Client: The target is a transcriptional regulator of the Rrf2 family from Erysipelothrix, possibly just one domain of it.

Its sequence is: MKLSARTRYGIAAMTYMHINDQELTTLVNIAEHLNISKIYLEQVFSSLKQANLVDAVKGPAGGYYLKSKECNMFNILNALEPSLFEKTPASTDDSIINAALCTHLYTPIDAALRETLKGIKLKEIAELIKNESGDGNMYYI

The starting design, a 68-residue minibinder, is: GFEEKRRILESKHPELAKTLFDAYENGDRDGVRRFLNYNFDDPDLDVSNADLNIFGQAIQEILDDFDQ

Predicted structure:
């Protein structure tokens, strides 16, 4: 599976927010810790906010927060990489072969992808990283 | 500075750099924003994270220049 930079940065940013465990996190703070240009994070967080995965508090003491710490990889990927869930276009030929491929190949693959991603929670990824780092200091400038 | 970033990008990614800097030289703000989205959204893009960050810095400087 090949993911765009938008998706890779969005997963990294949300994982960082979960690990950092602050009430609010600024895009500047994320940009510095993950070495990601702020202009990309602005695009990522616009998409995440529209998907109700994060929200913003405006003002000088403001920042972003995770709307739910229970979100899964399907929620995140559907917001950042929705093309992964586009169905295979129907053939212009309604043959018995194409119908069988849809029923026995394409639909089961789509279902397996959705089920796998729904089973992977952001909090579980954050916990694995904290356990691998020993104390949760995975952030690099 | 900006000219150094441009030189690096033109050397390492000549076709992508041409797309960006042609949009800049034409005053095409929408073209610069489309470039940001296409490069960021393409999972097959063969550009390192380091070079994406250089593109991001250059894009921000271009957009800032348009706002002046």
């Amino acid at each position: 599976m090949k993911l765009s930079a938008r998706t890779r940065y969005g997963i990294a940013a949300m994982t960082y927010m979960h690990i950092n465990d602050q009430e609010l996190t600024t895009l500047v703070n994320i940009a510095e810790h993950l070495n990601i240009s702020k202009i990309y994070l602005e695009q990522v967080f616009s998409s995440l906010k529209q998907a109700n995965l994060v929200d913003a508090v405006k003002g000088p003491a403001g920042g972003y927060y995770l709307k739910s710490k229970e979100c899964n990889m399907f929620n995140i990927l559907n917001a950042l990489e929705p093309s992964l869930f586009e169905k295979t276009p129907a053939s212009t030929d309604d043959s018995i072969i194409n119908a069988a491929l849809c029923t026995h190949l394409y639909t089961p693959i789509d279902a397996a992808l959705r089920e796998t991603l729904k089973g992977i929670k952001l909090k579980e990824i954050a916990e694995l990283i904290k356990n691998e780092s020993g104390d949760g200091n995975m952030y690099y400038i | 500075g900006f000219e150094e970033k441009r030189r690096i990008l033109e050397s390492k990614h000549p076709e992508l750099a041409k797309t960006l800097f042609d949009a800049y030289e034409n005053g095409d703000r929408d073209g610069v924003r489309r470039f940001l989205n296409y490069n960021f959204d393409d999972p097959d893009l063969d550009v390192s994270n380091a070079d994406l960050n250089i593109f991001g810095q250059a894009i921000q400087e271009i957009l800032d220049d348009f706002d002046q």

What is the site like?

Consultant: It joins two stretches of the target. One runs from Lys2 to Tyr9 and carries positive charges at Lys2, Arg6 and Arg8. The other runs from a loop at Asn35 to Ser37 into a helix bearing Ile39, Tyr40, Gln43 and Val44. The binder faces them with its third and fourth helices and the loop between. All structures and binding outcomes here are computed predictions, not measurements.

Client: Does Leu36Pro make this binder stickier to the target?

Consultant: No, it is predicted to be far less sticky. Binder Leu36, in helix 3, rests against target Ile39, Tyr40 and Gln43. With proline, the binder cannot be placed reliably. Proline probably both removes that packing and disrupts the helix, since it lacks a backbone amide hydrogen.

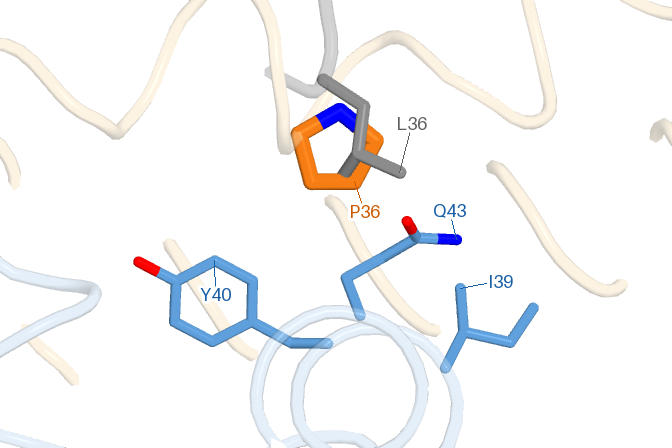
Leu36Pro beside target Ile39, Tyr40 and Gln43, with the old side chain gray, the new one orange and target residues blue. In every panel, a dashed line is a polar contact in that particular model; only those that persist from model to model count as bonds in the text.

Client: Does binding get worse or better with Gln57Tyr?

Consultant: Most likely neither, by the prediction. In helix 4, Gln57 only grazes target Ser37. Tyrosine lies against it more fully, but binder Asn53 loses hydrogen bonds to that serine, so gain and loss may cancel. The starting sequence remains the working design.

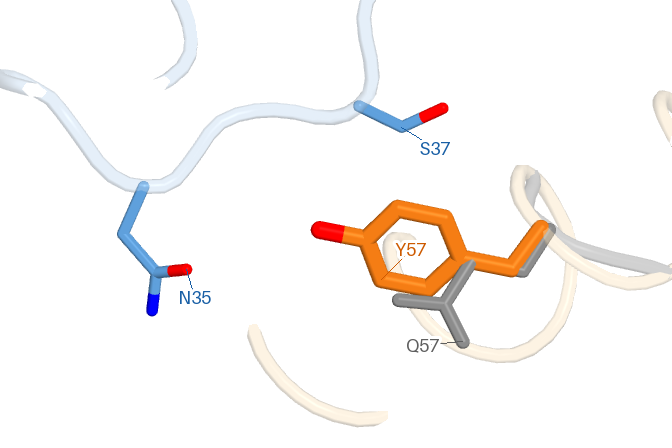
Gln57Tyr near target Asn35 and Ser37.

Client: Should Asp41Tyr bind worse than the working design?

Consultant: Yes, worse binding is expected. Asp41, in helix 3, forms a salt bridge with target Arg6, while the tyrosine variant has no dependable placement. This step alone cannot separate losing the charge from adding a bulky ring.

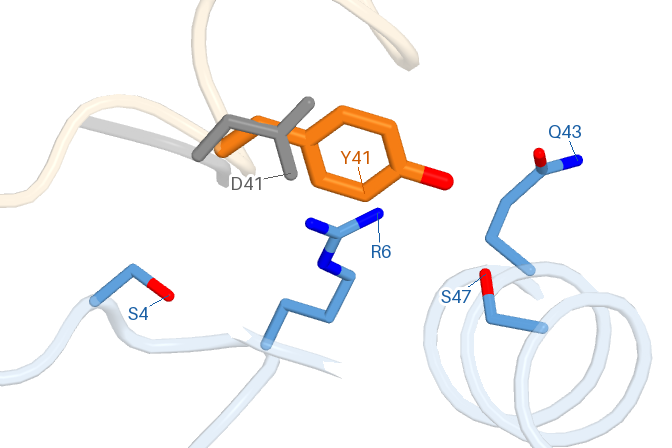
Asp41Tyr among target Ser4, Arg6, Gln43 and Ser47.

Client: How would you tag Asp42Ser+Asn49Gly: better, worse or tie?

Consultant: Worse, as modelled. The binder's loop residue Asp42 hardly reaches target Ser4, while Asn49 in helix 4 hydrogen-bonds to target Arg8. Glycine cannot make that side-chain bond and may loosen the helix, but the resulting complex is uncertain, and neither change can be blamed alone.

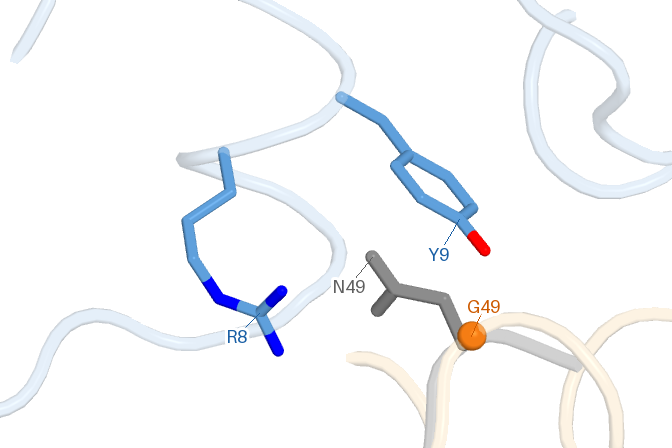
Asn49Gly near target Arg8 and Tyr9.

Client: Would Gly56Met strengthen the binder's grip?

Consultant: No, it greatly weakens the predicted grip. The backbone of Gly56, in helix 4, hydrogen-bonds to target Tyr40. Methionine yields no trustworthy arrangement, which suggests that so close an approach leaves little room for a side chain.

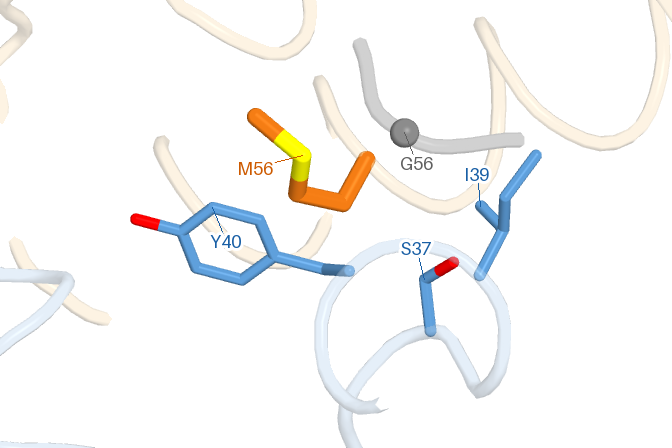
Gly56Met beside target Ser37, Ile39 and Tyr40.

Client: Does Phe40Leu+Gln60Ser make the binder stickier?

Consultant: No, far less sticky in the prediction. Binder Phe40, in helix 3, makes backbone-to-backbone hydrogen bonds with target Ala5 and Arg6, and nestles among those residues and target Tyr9, Tyr40, Gln43 and Val44. Gln60, in helix 4, just brushes target Ile39. The variant has no convincing fit, and this step does not show which change is responsible, or whether it takes both.

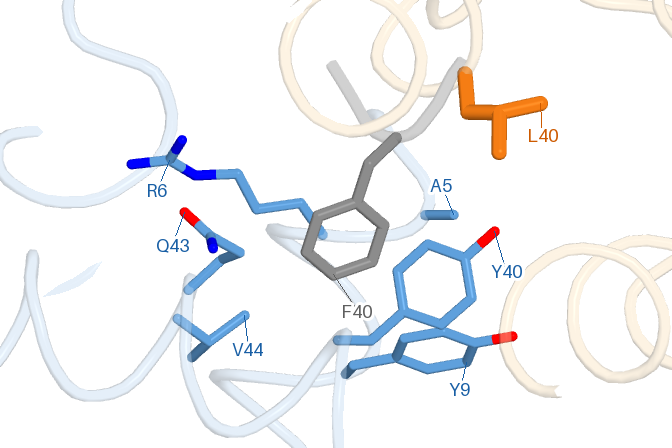
Phe40Leu among target Ala5, Arg6, Tyr9, Tyr40, Gln43 and Val44.

Client: Is binding worse or better with Asn39Leu+Asn49Asp?

Consultant: Better, the prediction says, and this becomes the working design. In helix 3, Asn39 has no steady contact, and leucine only skims target Tyr40. At binder position 49, aspartate turns the hydrogen bond with target Arg8 into a salt bridge, and also hydrogen-bonds to and leans on target Tyr9. Pairing opposite charges is a plausible source of the gain, though the leucine may contribute.

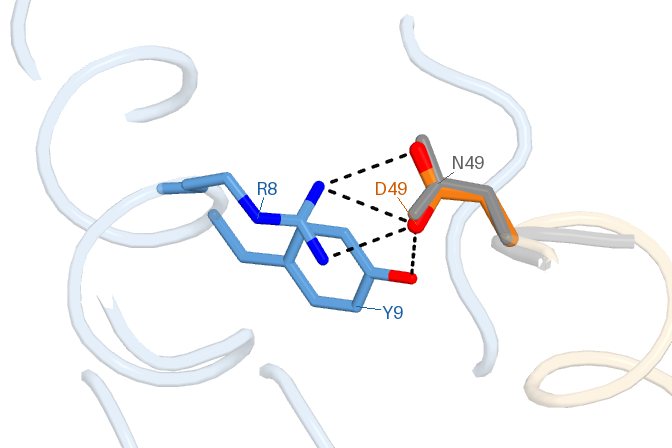
Asn49Asp with target Arg8 and Tyr9.

Client: Should Asp49Ser bind worse than this new working design?

Consultant: Yes, it is predicted to bind worse. Serine is short and neutral, and keeps only faint contact with target Arg8 and Tyr9. Binder Asn53 gains a hydrogen bond to the backbone of target Asn35, apparently too little to replace the aspartate's interactions.

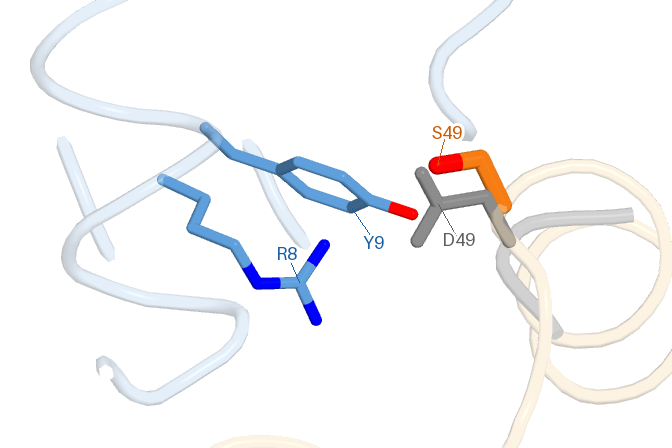
Asp49Ser with target Arg8 and Tyr9.

Client: Better, worse or tie for Asp49Tyr?

Consultant: Worse, by a large computed margin, and the binder's position becomes uncertain. Tyrosine cannot form the salt bridge to target Arg8, and its ring may crowd target Tyr9. Asp49 stays.

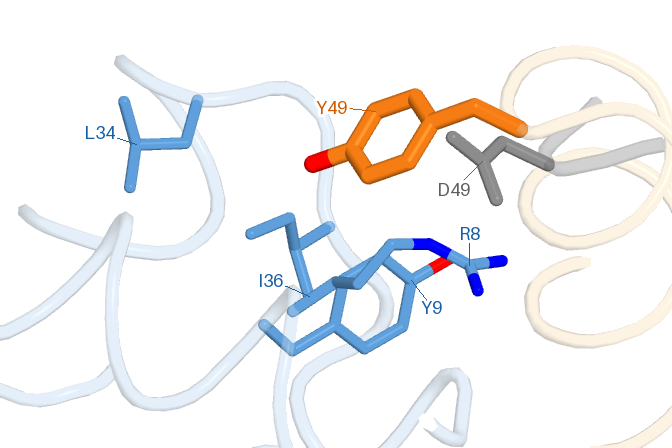
Asp49Tyr among target Arg8, Tyr9, Leu34 and Ile36.

Client: Would Asp41Asn strengthen the grip?

Consultant: No, predicted binding stays roughly where it is. The salt bridge to target Arg6 gives way to glancing contacts with target Ser4, Arg6 and Glu81. The charge therefore seems dispensable, and tyrosine's trouble here more likely reflects bulk. The working design keeps Asp41.

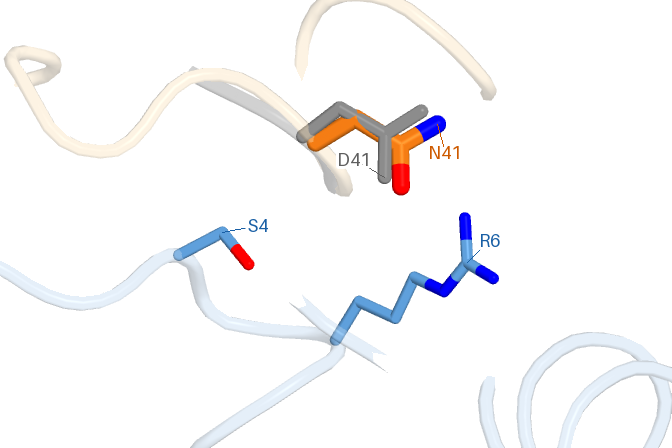
Asp41Asn near target Ser4 and Arg6.

Client: Does Gly56Met make the binder stickier now that it carries Leu39 and Asp49?

Consultant: No, it is again modelled as far less sticky. Where glycine lets the backbone bond to target Tyr40, methionine leaves no credible complex. The changes elsewhere do not seem to make room for it.

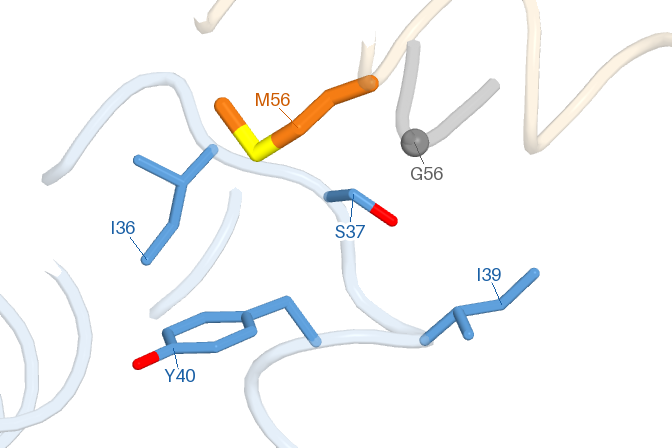
Gly56Met among target Ile36, Ser37, Ile39 and Tyr40.

Client: Does binding get worse or better with Gly56Asp?

Consultant: Worse is the prediction. Aspartate sits against target Ser37 and hydrogen-bonds to its side chain and backbone, and binder Asn53 gains a bond to the backbone of target Asn35. But the backbone bond to target Tyr40 goes, binder Leu36 loses its packing with target Ile39 and Gln43, and binder Phe40 its packing with target Arg6. A side chain here appears to shift the binder, so new local bonds come at a cost farther away.

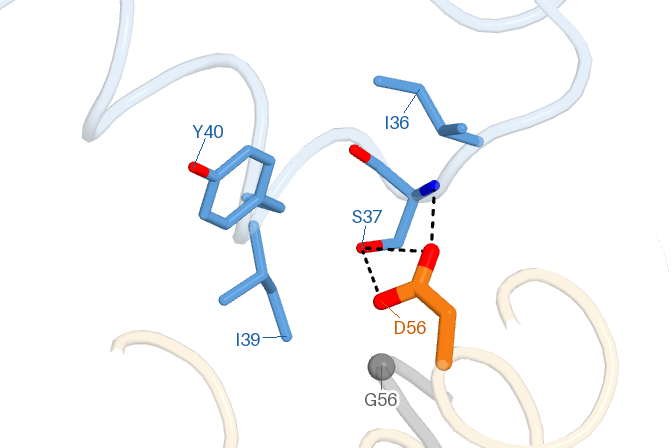
Gly56Asp among target Ile36, Ser37, Ile39 and Tyr40.

Client: Should Asn53Gln bind worse than the working design?

Consultant: No, it is expected to bind better, and it is carried forward. Asn53, in helix 4, already hydrogen-bonds with target Ser37. Glutamine keeps those bonds, adds one to target Tyr9 and settles against target Ile36. Its extra methylene group probably supplies the reach.

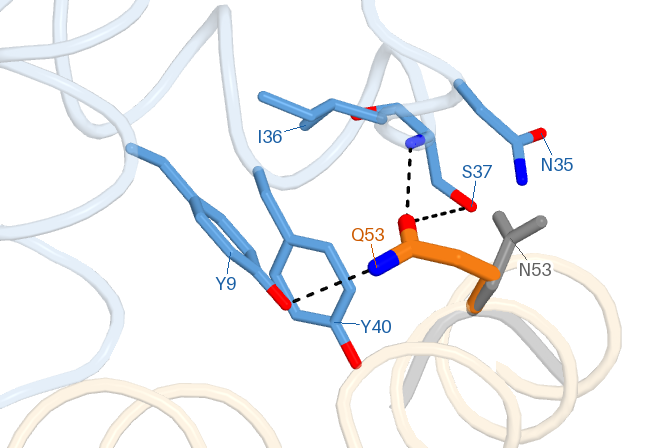
Asn53Gln with target Tyr9, Asn35, Ile36, Ser37 and Tyr40.

Client: Which tag fits Leu36Ile+Gln53Asn: better, worse or tie?

Consultant: Worse, as computed. Binder Ile36 still meets target Ile39 and Tyr40 but not Gln43. Binder Asn53 bonds to target Ser37 and the Asn35 backbone, but gives up target Tyr9 and Ile36. Elsewhere, binder Asn37 gains a bond to target Arg6, binder Pro43 meets target Ser4, and binder Ile59 replaces Gln60 against target Ile39. Undoing the previous step likely explains some of the loss, while isoleucine's share is unknown.

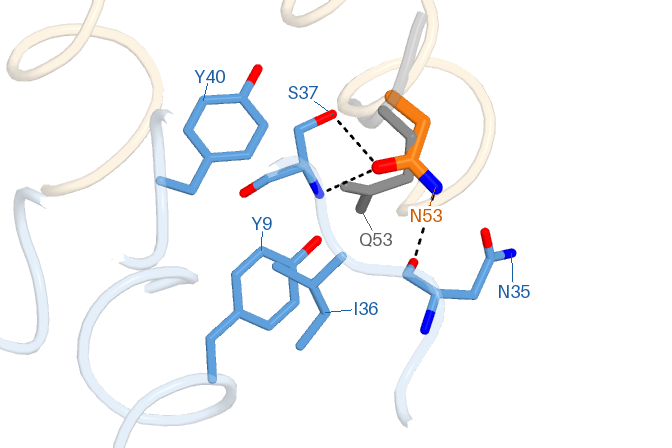
Gln53Asn with target Tyr9, Asn35, Ile36, Ser37 and Tyr40.

Client: Would Leu52Gln strengthen the hold on the target?

Consultant: No, the predicted hold is much weaker. Leu52, in helix 4, lies against target Tyr40 and hydrogen-bonds to it through the backbone. Glutamine keeps the backbone bond but trades the packing for a side-chain hydrogen bond. The aromatic ring seems better served by a nonpolar neighbor, perhaps because an amide must shed water to sit there.

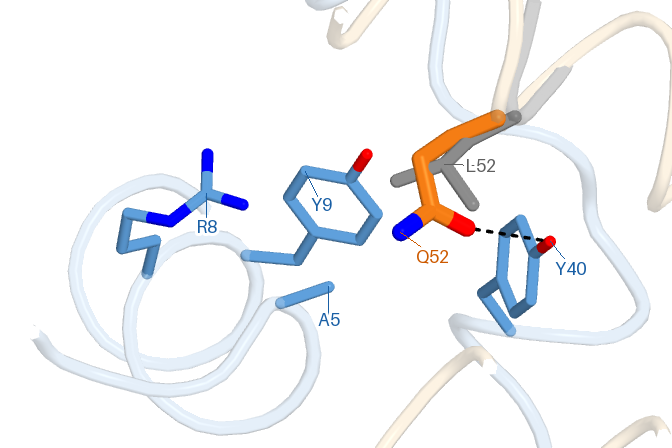
Leu52Gln near target Ala5, Arg8, Tyr9 and Tyr40.

Client: Does Pro43Ile make the binder stickier?

Consultant: No, less sticky by prediction. Pro43, in the binder's loop, rests on target Lys2 and Leu3, whereas isoleucine meets Leu3 and Ser4. That small shift hardly explains the result. Proline's rigid ring may help hold the loop in shape.

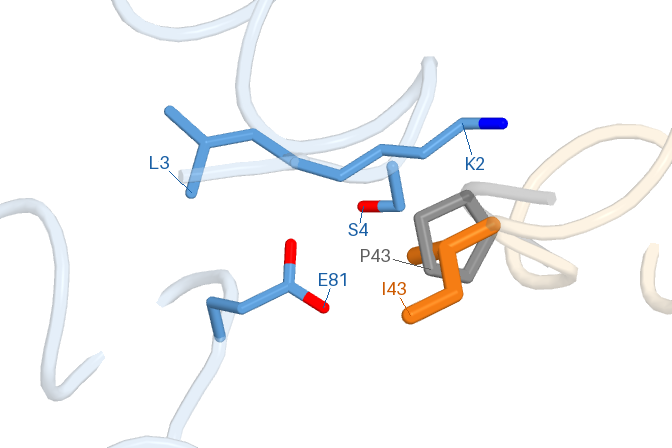
Pro43Ile beside target Lys2, Leu3, Ser4 and Glu81.

Client: Is binding worse or better with Asp44Glu+Gln57His?

Consultant: Most likely neither, as modelled. Either acid at the binder's loop position 44 forms a salt bridge with target Lys2. Binder His57 leans on target Ser37 while binder Gln53 loses hydrogen bonds to it, echoing the trade seen with Tyr57. Neither change is kept.

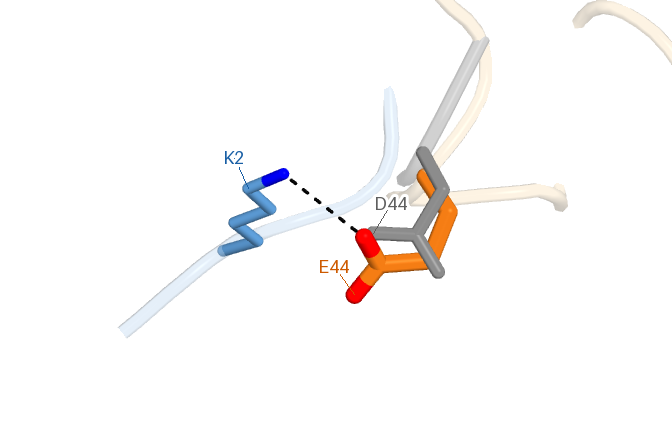
Asp44Glu beside target Lys2.

Client: Should Phe40Leu on its own bind worse than the working design?

Consultant: No, it is predicted to bind far better, and it joins the working design. Leucine keeps the backbone bonds to target Ala5 and Arg6 and all the packing partners except target Val44. Binder Asn37 gains a hydrogen bond to target Arg6, and binder Leu39 now presses on target Tyr40, although packing is lost between binder Asp49 and target Tyr9, and between binder Gln60 and target Ile39. The smaller side chain may let helix 3 seat better. The earlier loss with Phe40Leu+Gln60Ser could thus reflect Ser60 or the different residues then at binder positions 39, 49 and 53.

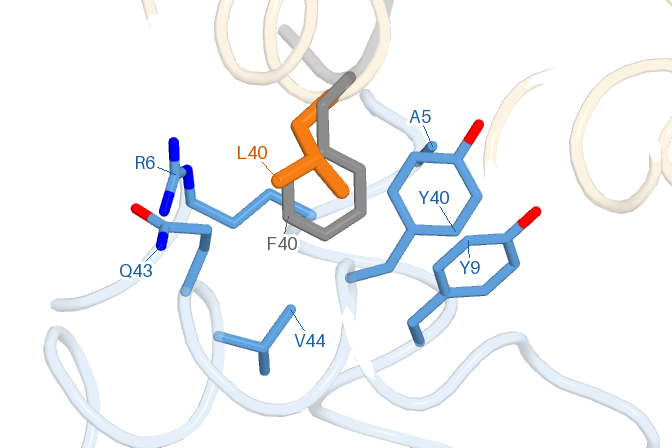
Phe40Leu among target Ala5, Arg6, Tyr9, Tyr40, Gln43 and Val44.

Client: Would Gln53Leu strengthen the grip?

Consultant: No, computed binding stays about level, so Gln53 remains. Leucine replaces the hydrogen bonds to target Tyr9 and Ser37 with packing along target Asn35, Ile36 and Ser37, while binder Leu40 loses its contact with target Tyr9. Packing can apparently stand in for hydrogen bonding here.

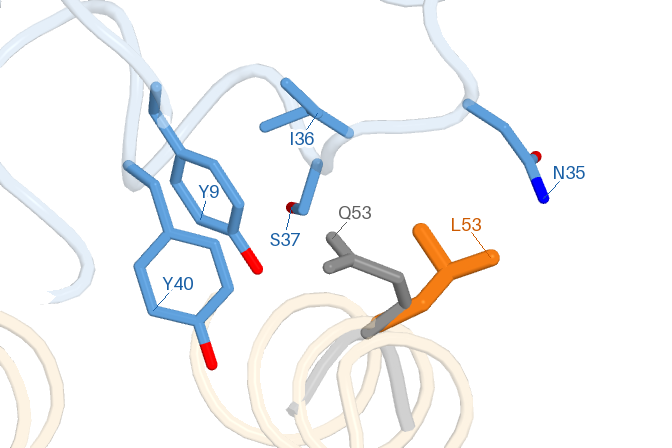
Gln53Leu with target Tyr9, Asn35, Ile36, Ser37 and Tyr40.

Client: Which design ranks best overall?

Consultant: The one carrying Asn39Leu+Phe40Leu+Asn49Asp+Asn53Gln. It is predicted to bind far better than the start, with a confidently modelled interface.

Its sequence is: GFEEKRRILESKHPELAKTLFDAYENGDRDGVRRFLNYLLDDPDLDVSDADLQIFGQAIQEILDDFDQ

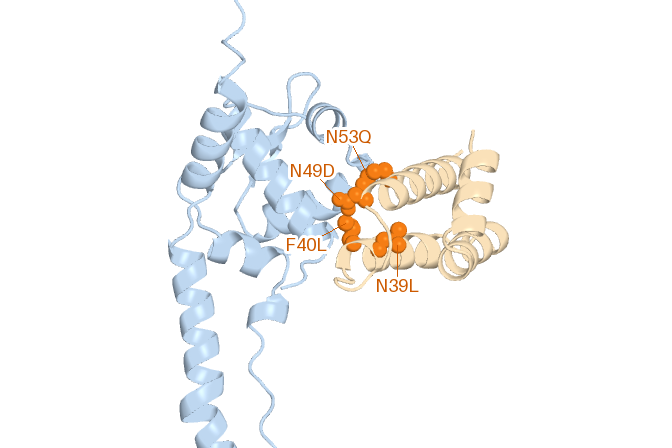
The whole final complex, with the target pale blue, the binder pale orange and side chains that differ from the start as orange spheres.

Client: What does this target want from a binder?

Consultant: The predictions favor a nonpolar center around target Tyr40, built from leucines at binder positions 36, 40 and 52, with Leu39 alongside. At position 40, whose backbone bonds to target Ala5 and Arg6, leucine outranks phenylalanine once the other kept changes are present. Glycine is preferred at 56, probably because it lets helix 4 come close.

Around that center, they favor aspartate at binder position 49, facing target Arg8, and proline at 43. Position 53 suits glutamine or leucine, which both reach target Ile36. Other binder positions are more forgiving: 41 accepts asparagine, 44 appears to take either acid, and rings at 57 bring no net gain.

They argue against proline at binder position 36, tyrosine at 41 or 49, serine at 49, isoleucine at 43, a polar amide at 52 and added bulk at 56. A new hydrogen bond is not enough to improve predicted binding when it costs packing at the center.